The target was a histidine kinase from Archaea, or possibly one domain of it. Its site consisted of one face of a helix and the loops beside it.

Target sequence: MASRDEIADLLRLDDERFRARFPSVLDADEYDAGRATRLADGEPAPDDDFGDFDDLDNDRGGIGGRERALIRRIRVLDGSPLGITLTGPAYADNPLVYADRTFRELTGYALDELRGHNLRLLQGEATESEPVATLAAALSAWNRATVTLTNYRADGTTFRNRVSIVPVTDDGGTVVNWIGLQRAVE

Starting design, a 90-residue minibinder: GEDPEAIEDAFLASLPDPVDNLDQLKHPYEQNKFIWEGAADRLEEARARGEASEDSADAILLRRLPEPPEIPEGEDPEEFFRRLLERRRR

The two are predicted to dock like this:
């Protein structure tokens, strides 16, 4: 099974390099072969299980070509055990841009309930202070971090979330987005 | 007292390597300032309500993050950041 760092590094590649590398890094149950094929061919995604990618309305949401390409690669990993999120920009308090199906099923939130919000919306009274502080410090320092913390689903039940955050840079090296990788543990 | 140059050095030491352009300095500065001041404001409010804790996420965060350096009164912000970039590159 690929590590979180390996998955994050794959997602940060351009489409061509992602397509070339993922078969050597990912197990067969960690990706969607149909989406991977369409990515290689440059074809638009026909449908997905929750809704059309075009429903994200990049004119209204400010979703640029970089973000759309990242989302396209994230969707190749649909069906994996990791919930994957894309947020940014950091200066706007890291609003959620996209959450994959695994994340939406894990948390019980629909995409339209998540978009535009900082993912602290999953935190509550039972959430531990140290991992929250660790995530905030990593965001400030443009560093990766992995923590485990108590989160709340939409129905108010709790789960232990092992979450990794990874910065995404533009061509100039500026952090413009963050990838989140999440899985329920224990 | 408080030495502005020491605050600047602590901030610069906290940045990931390398820092090659103004945006790679300005954006982490803005992010650090947003996070630090937010935590400081919330902790101050909690103290006023008698609810502050040394173990809260905000208290922990303020111990871990460097204080954002202040732009000196009257200094052009662009000149401030260019000066910091030059110091960081040394």
């Amino acid at each position: 099974m690929a590590s979180r760092d390996e998955i994050a590094d794959l997602l940060r590649l351009d489409d061509e390099r992602f397509r070339a590398r993922f078969p050597s890094v990912l197990d067969a149950d960690e990706y969607d072969a149909g989406r991977a094929t369409r990515l290689a061919d440059g074809e638009p995604a026909p449908d997905d299980d929750f809704g059309d990618f075009d429903d994200l309305d990049n004119d209204r949401g400010g979703i640029g070509g970089r973000e759309r390409a990242l989302i396209r690669r994230i969707r190749v990993l649909d069906g994996s055990p990791l919930g994957i999120t894309l947020t940014g920009p950091a200066y706007a308090d890291n609003p959620l841009v996209y959450a994959d199906r695994t994340f939406r099923e894990l948390t019980g939130y629909a995409l339209d309930e998540l978009r535009g919000h900082n993912l602290r919306l999953l935190q509550g009274e039972a959430t531990e202070s140290e991992p929250v502080a660790t995530l905030a410090a990593a965001l400030s320092a443009w560093n990766r971090a992995t923590v485990t913390l108590t989160n709340y689903r939409a129905d108010g039940t709790t789960f232990r979330n092992r979450v990794s955050i990874v910065p995404v840079t533009d061509d100039g090296g500026t952090v413009v987005n963050w990838i989140g990788l999440q899985r329920a543990v224990e | 007292g408080e030495d502005p140059e020491a605050i600047e050095d602590a901030f610069l030491a906290s940045l990931p390597d390398p820092v090659d352009n103004l945006d790679q300095l300005k954006h982490p500065y803005e992010q650090n300032k947003f996070i630090w001041e937010g935590a400081a404001d919330r902790l101050e409010e909690a103290r006023a309500r008698g609810e502050a804790s040394e173990d809260s996420a905000d208290a922990i965060l303020l111990r871990r993050l460097p204080e954002p350096p202040e732009i000196p009164e009257g200094e052009d912000p662009e000149e401030f950041f260019r000066r910091l970039l030059e110091r960081r590159r040394r």

The binder's third helix lay along the target helix from Ser129 to Ala137, while its second helix reached target Ser140 and the loop residues Ala90, Asp93, Trp142 and Thr174. All structures and effects described here were computed, not measured. Each trial altered the best design so far, called the reference.

Trial 1 put leucine in place of Glu30, and the predicted effect was neutral. The glutamate, in the binder's second helix, had no stable partner, whereas leucine rested against target Tyr91. Binder Gln31 also gained contact with target Leu139. Added contact evidently did not ensure improvement, and the substitution was dropped.

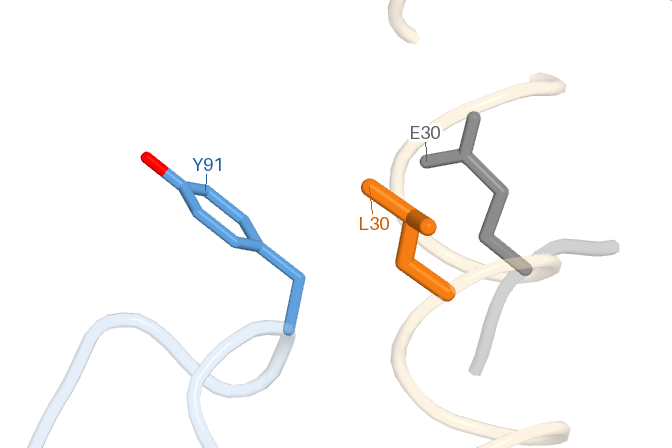
Leucine in place of Glu30 near target Tyr91, with the old side chain gray, the new one orange and the target residue blue. Dashes in these pictures mark polar contacts in a single prediction; the discussion ignores those that don't recur across predictions.

Trial 2 combined leucine in place of Asp23 with arginine in place of Gln31, and greatly underperformed in silico. Asp23 had only grazed target Thr174, while Gln31 had sat against target Ala90 and Ser140. The variant could not be placed reliably. A long, charged arginine may have fitted poorly there, but neither substitution was tested alone.

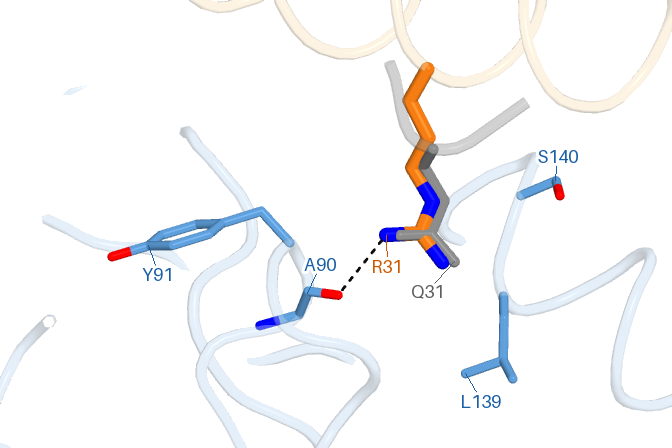
Arginine in place of Gln31, with target Ala90, Tyr91, Leu139 and Ser140.

Trial 3 introduced asparagine in place of Pro18 and glutamine in place of Pro28, a pair expected to enhance affinity greatly. Gln28, in the second helix, kept proline's contact with target Trp142 and added a hydrogen bond to the backbone of target Ser140, which proline's side chain cannot form. Asn18 brushed Trp142 from a previously unengaged loop position. Binder Val19 and Gln24 also gained contact with that ring, and binder Pro16 with target Ala141. Removing the prolines may have let the whole segment settle closer. This variant became the reference.

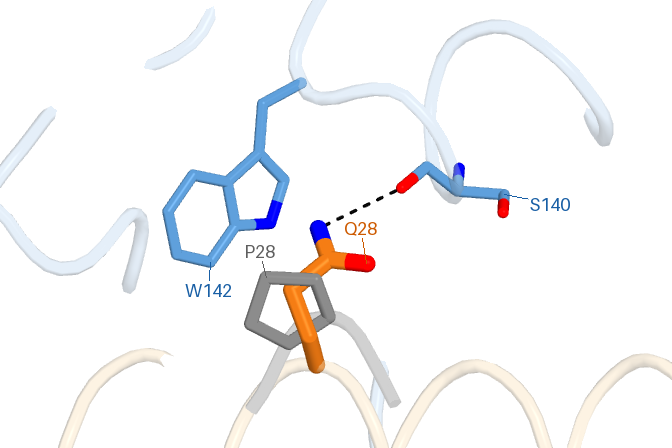
Glutamine in place of Pro28, with target Ser140 and Trp142.

Trial 4 tested glutamate in place of Gln24, threonine in place of Asn32, tryptophan in place of Phe34 and methionine in place of Leu61. The predicted effect was strongly negative, and no dependable binding mode emerged. In the reference, Gln24 had hydrogen-bonded to the backbone of target Gly173, and Asn32 to target Ser140. Phe34 had touched target Asp93, and Leu61 had covered target Ala136 and Ala137. With so much disturbed, no single cause could be assigned.

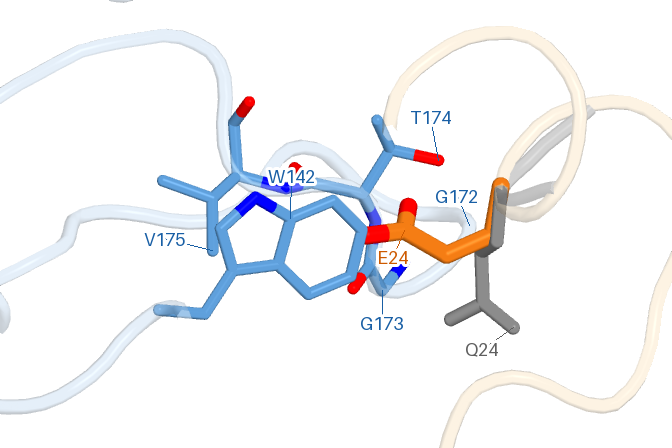
Glutamate in place of Gln24, overlaid on the reference pose, with target Trp142 and Gly172 to Val175.

Trial 5 carried asparagine in place of His27, valine in place of Ile35, methionine in place of Ile60 and phenylalanine in place of Leu61. It was expected to reduce affinity sharply. His27 had contacted target Tyr91 and Thr174 and hydrogen-bonded to the backbone of target Val175. The three aliphatic residues had lain along the target helix between Ser129 and Ser140. Reshaping them may have spoiled a close fit, although the variant's position was too uncertain to tell.

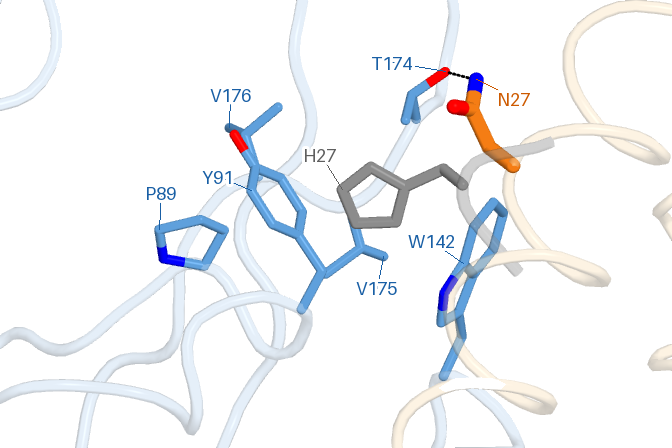
Asparagine in place of His27, with target Pro89, Tyr91, Trp142 and Thr174 to Val176.

Trial 6, with only tryptophan in place of Leu61, underperformed by a wide margin in silico. Leucine had joined the binder's third helix to target Ala136 and Ala137, whereas tryptophan gave no credible complex. Alanines allow helices to approach closely, so the large indole probably lacked room. Position 61 might therefore also have contributed to the losses in trials 4 and 5.

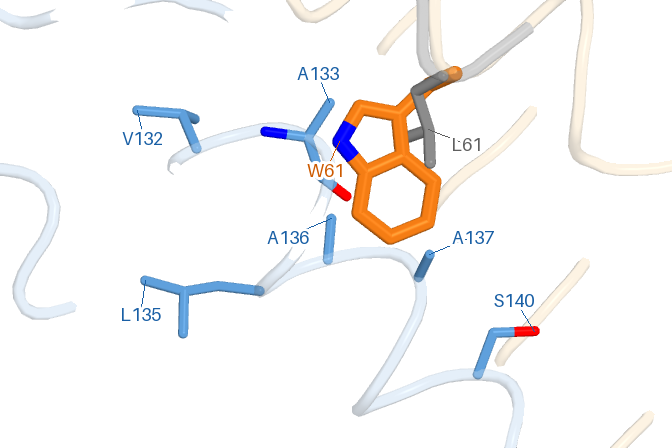
Tryptophan in place of Leu61, overlaid on the reference pose, with target residues including Ala133, Ala136 and Ala137.

In trial 7, tyrosine in place of His27 and alanine in place of Gln31 had a negative predicted effect. Tyrosine kept histidine's contacts and spread onto target Val175 and Val176. Alanine still touched target Ala90 and Tyr91 but lost glutamine's hydrogen bonds to target Leu139, Ser140 and Trp142. Binder Asn18 and Gln28 gained interactions with Trp142, while binder Gln24 lost both that ring and its bond to target Gly173. The losses apparently outweighed the gains.

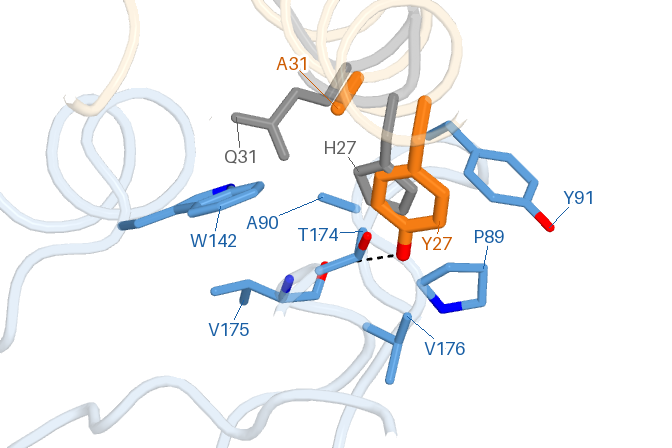
Tyrosine in place of His27 and alanine in place of Gln31, with target residues including Ala90, Tyr91, Trp142 and Val175.

Trial 8 brought together glycine in place of Asp23, valine in place of Gln31, methionine in place of Asp55 and lysine in place of Ile60. A large reduction in affinity was expected, and the binder's placement became uncertain. Valine could not reproduce the side-chain hydrogen bonds of Gln31, and lysine brought charge where Ile60 had met target Ser129 and Ala133. Glycine and valine, both modest helix formers at best, may also have unsettled the second helix.

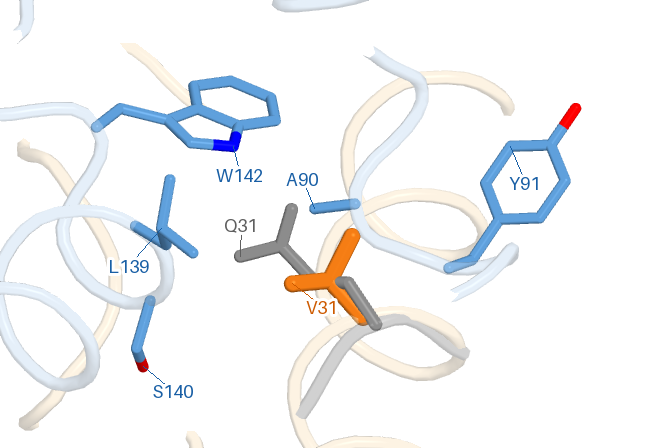
Valine in place of Gln31, overlaid on the reference pose, with target Ala90, Tyr91, Leu139, Ser140 and Trp142.

Trial 9 put tryptophan in place of Glu30 and left predicted affinity essentially unchanged. Both side chains merely skimmed target Tyr91, suggesting an open edge of the interface where size and charge mattered little. The reference was retained.

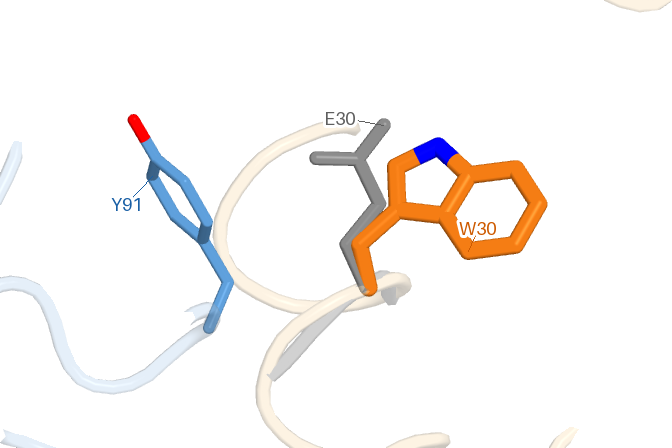
Tryptophan in place of Glu30, with target Tyr91.

Trial 10 used glutamate in place of Gln24, phenylalanine in place of Gln28, leucine in place of Glu30 and phenylalanine in place of Arg64. It underperformed severely in silico, yielding no trustworthy arrangement of the two chains. The phenylalanines could supply neither the hydrogen bond from Gln28 to target Ser140 nor the salt bridge from Arg64 to target Glu130. Losing these polar links was a plausible cause, though Glu24 may have contributed.

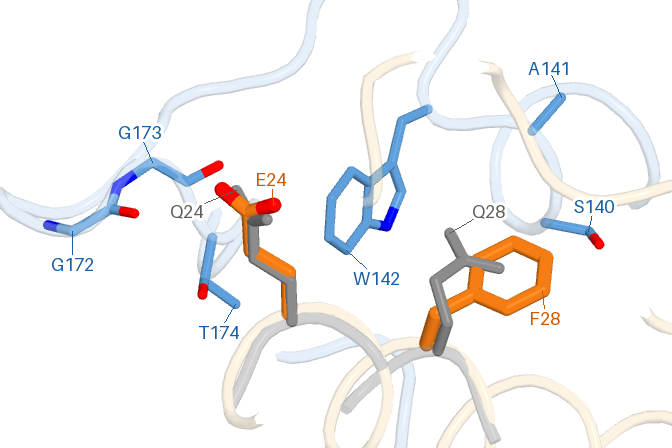
Glutamate in place of Gln24 and phenylalanine in place of Gln28, overlaid on the reference pose, with target Ser140 to Trp142 and Gly172 to Thr174.

Trial 11, with only serine in place of Gln31, outperformed the reference in silico. Serine gave up glutamine's hydrogen bonds and only lightly touched target Ala90 and Tyr91, and binder Pro16 lost contact with target Ala141. However, binder Gln28 gained a hydrogen bond to target Trp142, Arg64 gained one to target Thr134, and Leu65 reached target Ala137. A small polar residue may have let both binder helices seat better. Ser31 was carried forward.

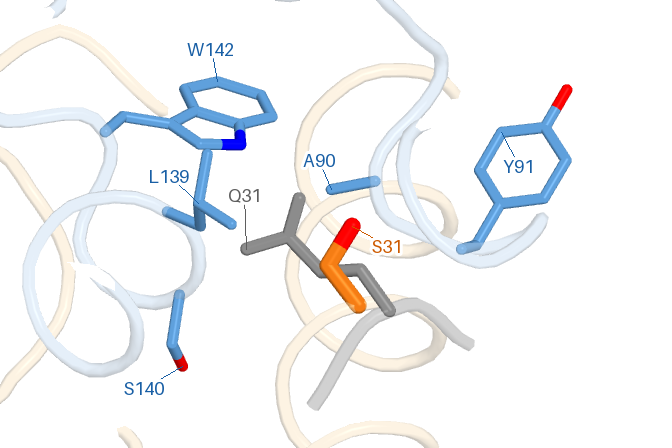
Serine in place of Gln31, with target Ala90, Tyr91, Leu139, Ser140 and Trp142.

For trial 12, glycine in place of Val19 and histidine in place of Asp55, the predicted effect was strongly negative. Both lay in binder loops. His55 preserved the backbone hydrogen bond to target Ser129, but Gly19 lost valine's contact with target Trp142. Binder Gln24 shifted its bond from target Gly173 to Gly172, and Asn32 settled against target Ser140. Uncovering the tryptophan offered the clearest explanation, although a cost from histidine could not be excluded.

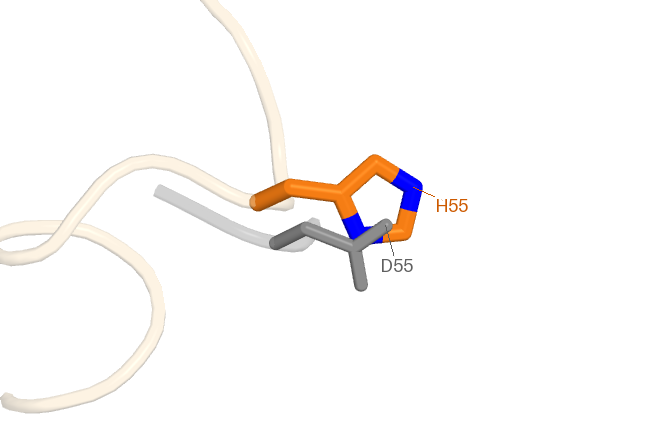
Histidine in place of Asp55, with no target residue near enough to be drawn.

Trial 13 placed four substitutions in the second helix: alanine in place of Gln24, lysine in place of His27, asparagine in place of Glu30 and alanine in place of Ser31. Together they were expected to reduce affinity. The latter three positions kept their partners. Ala24, however, touched only target Thr174, losing target Trp142 and the bond to target Gly173, which suggested that a methyl group was too short to bridge these loops.

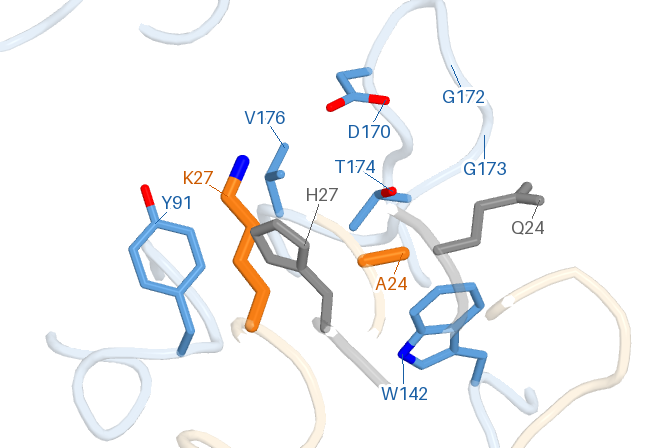
Lysine in place of His27 and alanine in place of Gln24, with target residues including Tyr91, Trp142, Gly173 and Thr174.

Trial 14 paired aspartate in place of Phe34 with phenylalanine in place of Arg64, and underperformed heavily in silico. Phe34 had leaned on target Tyr91 and Asp93, and Arg64 had bonded to target Glu130 and Thr134. No reliable complex was obtained. Repulsion between the new aspartate and target Asp93, loss of the salt bridge, or both could have been responsible.

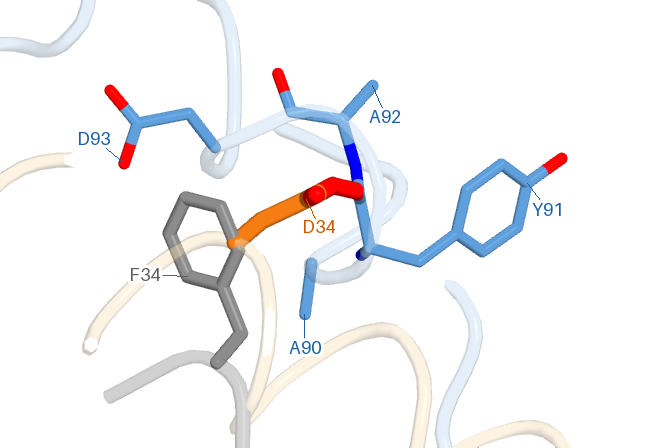
Aspartate in place of Phe34, with target Ala90 to Asp93.

Trial 15 introduced alanine in place of Ser14, glutamate in place of Asp20, asparagine in place of Gln24 and leucine in place of Glu30. The predicted effect was positive. Binder positions 14 and 20 made no lasting target contact before or after, and position 30 stayed against target Tyr91. The shorter Asn24 remained on target Trp142 but hydrogen-bonded to target Thr174 and the Gly172 backbone instead of Gly173. Binder Gln28 lost its hydrogen bond to Trp142. Asparagine may have matched the target loop better, but its contribution was not isolated. All four substitutions were kept.

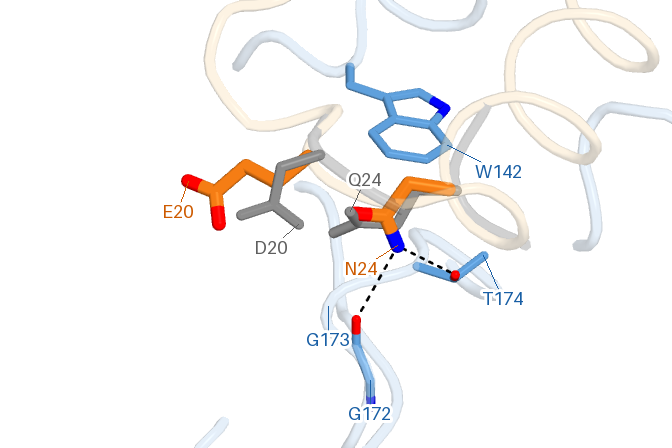
Asparagine in place of Gln24 and glutamate in place of Asp20, with target Trp142 and Gly172 to Thr174.

The trial 15 design was the best overall and far outperformed the starting design in silico. It carried Ala14, Asn18, Glu20, Asn24, Gln28, Leu30 and Ser31.

Final sequence: GEDPEAIEDAFLAALPDNVENLDNLKHQYLSNKFIWEGAADRLEEARARGEASEDSADAILLRRLPEPPEIPEGEDPEEFFRRLLERRRR

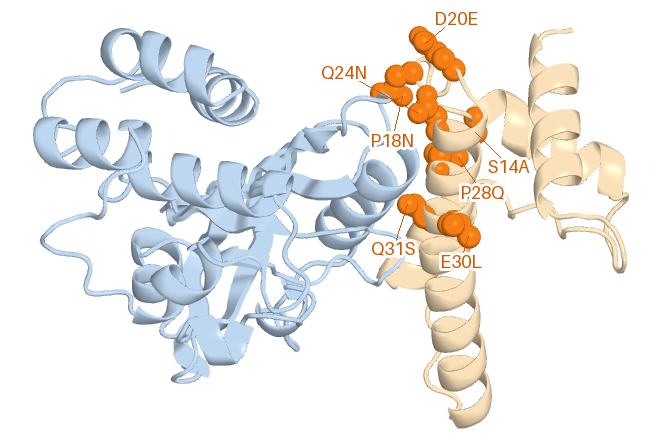
The final complex, with the target pale blue, the binder pale orange and side chains that differ from the start as orange spheres.

The predictions favored a binder that surrounded target Trp142 with nonpolar Pro16 and Val19 and with neutral amides at positions 24 and 28, both able to donate hydrogen bonds to the target backbone. They preferred serine to glutamine at binder position 31, while position 30 tolerated varied side chains. The best design also retained the rings of His27 and Phe34 against target Tyr91, aliphatic Ile35, Ile60 and Leu61 along the target helix, and positively charged Arg64 opposite target Glu130.

The clearest thing to avoid was tryptophan at binder position 61. With less certainty, because the substitutions came in groups, the predictions also disfavored glycine at 19, glutamate or alanine at 24, arginine or valine at 31, aspartate at 34, and phenylalanine at the polar positions 28 and 64.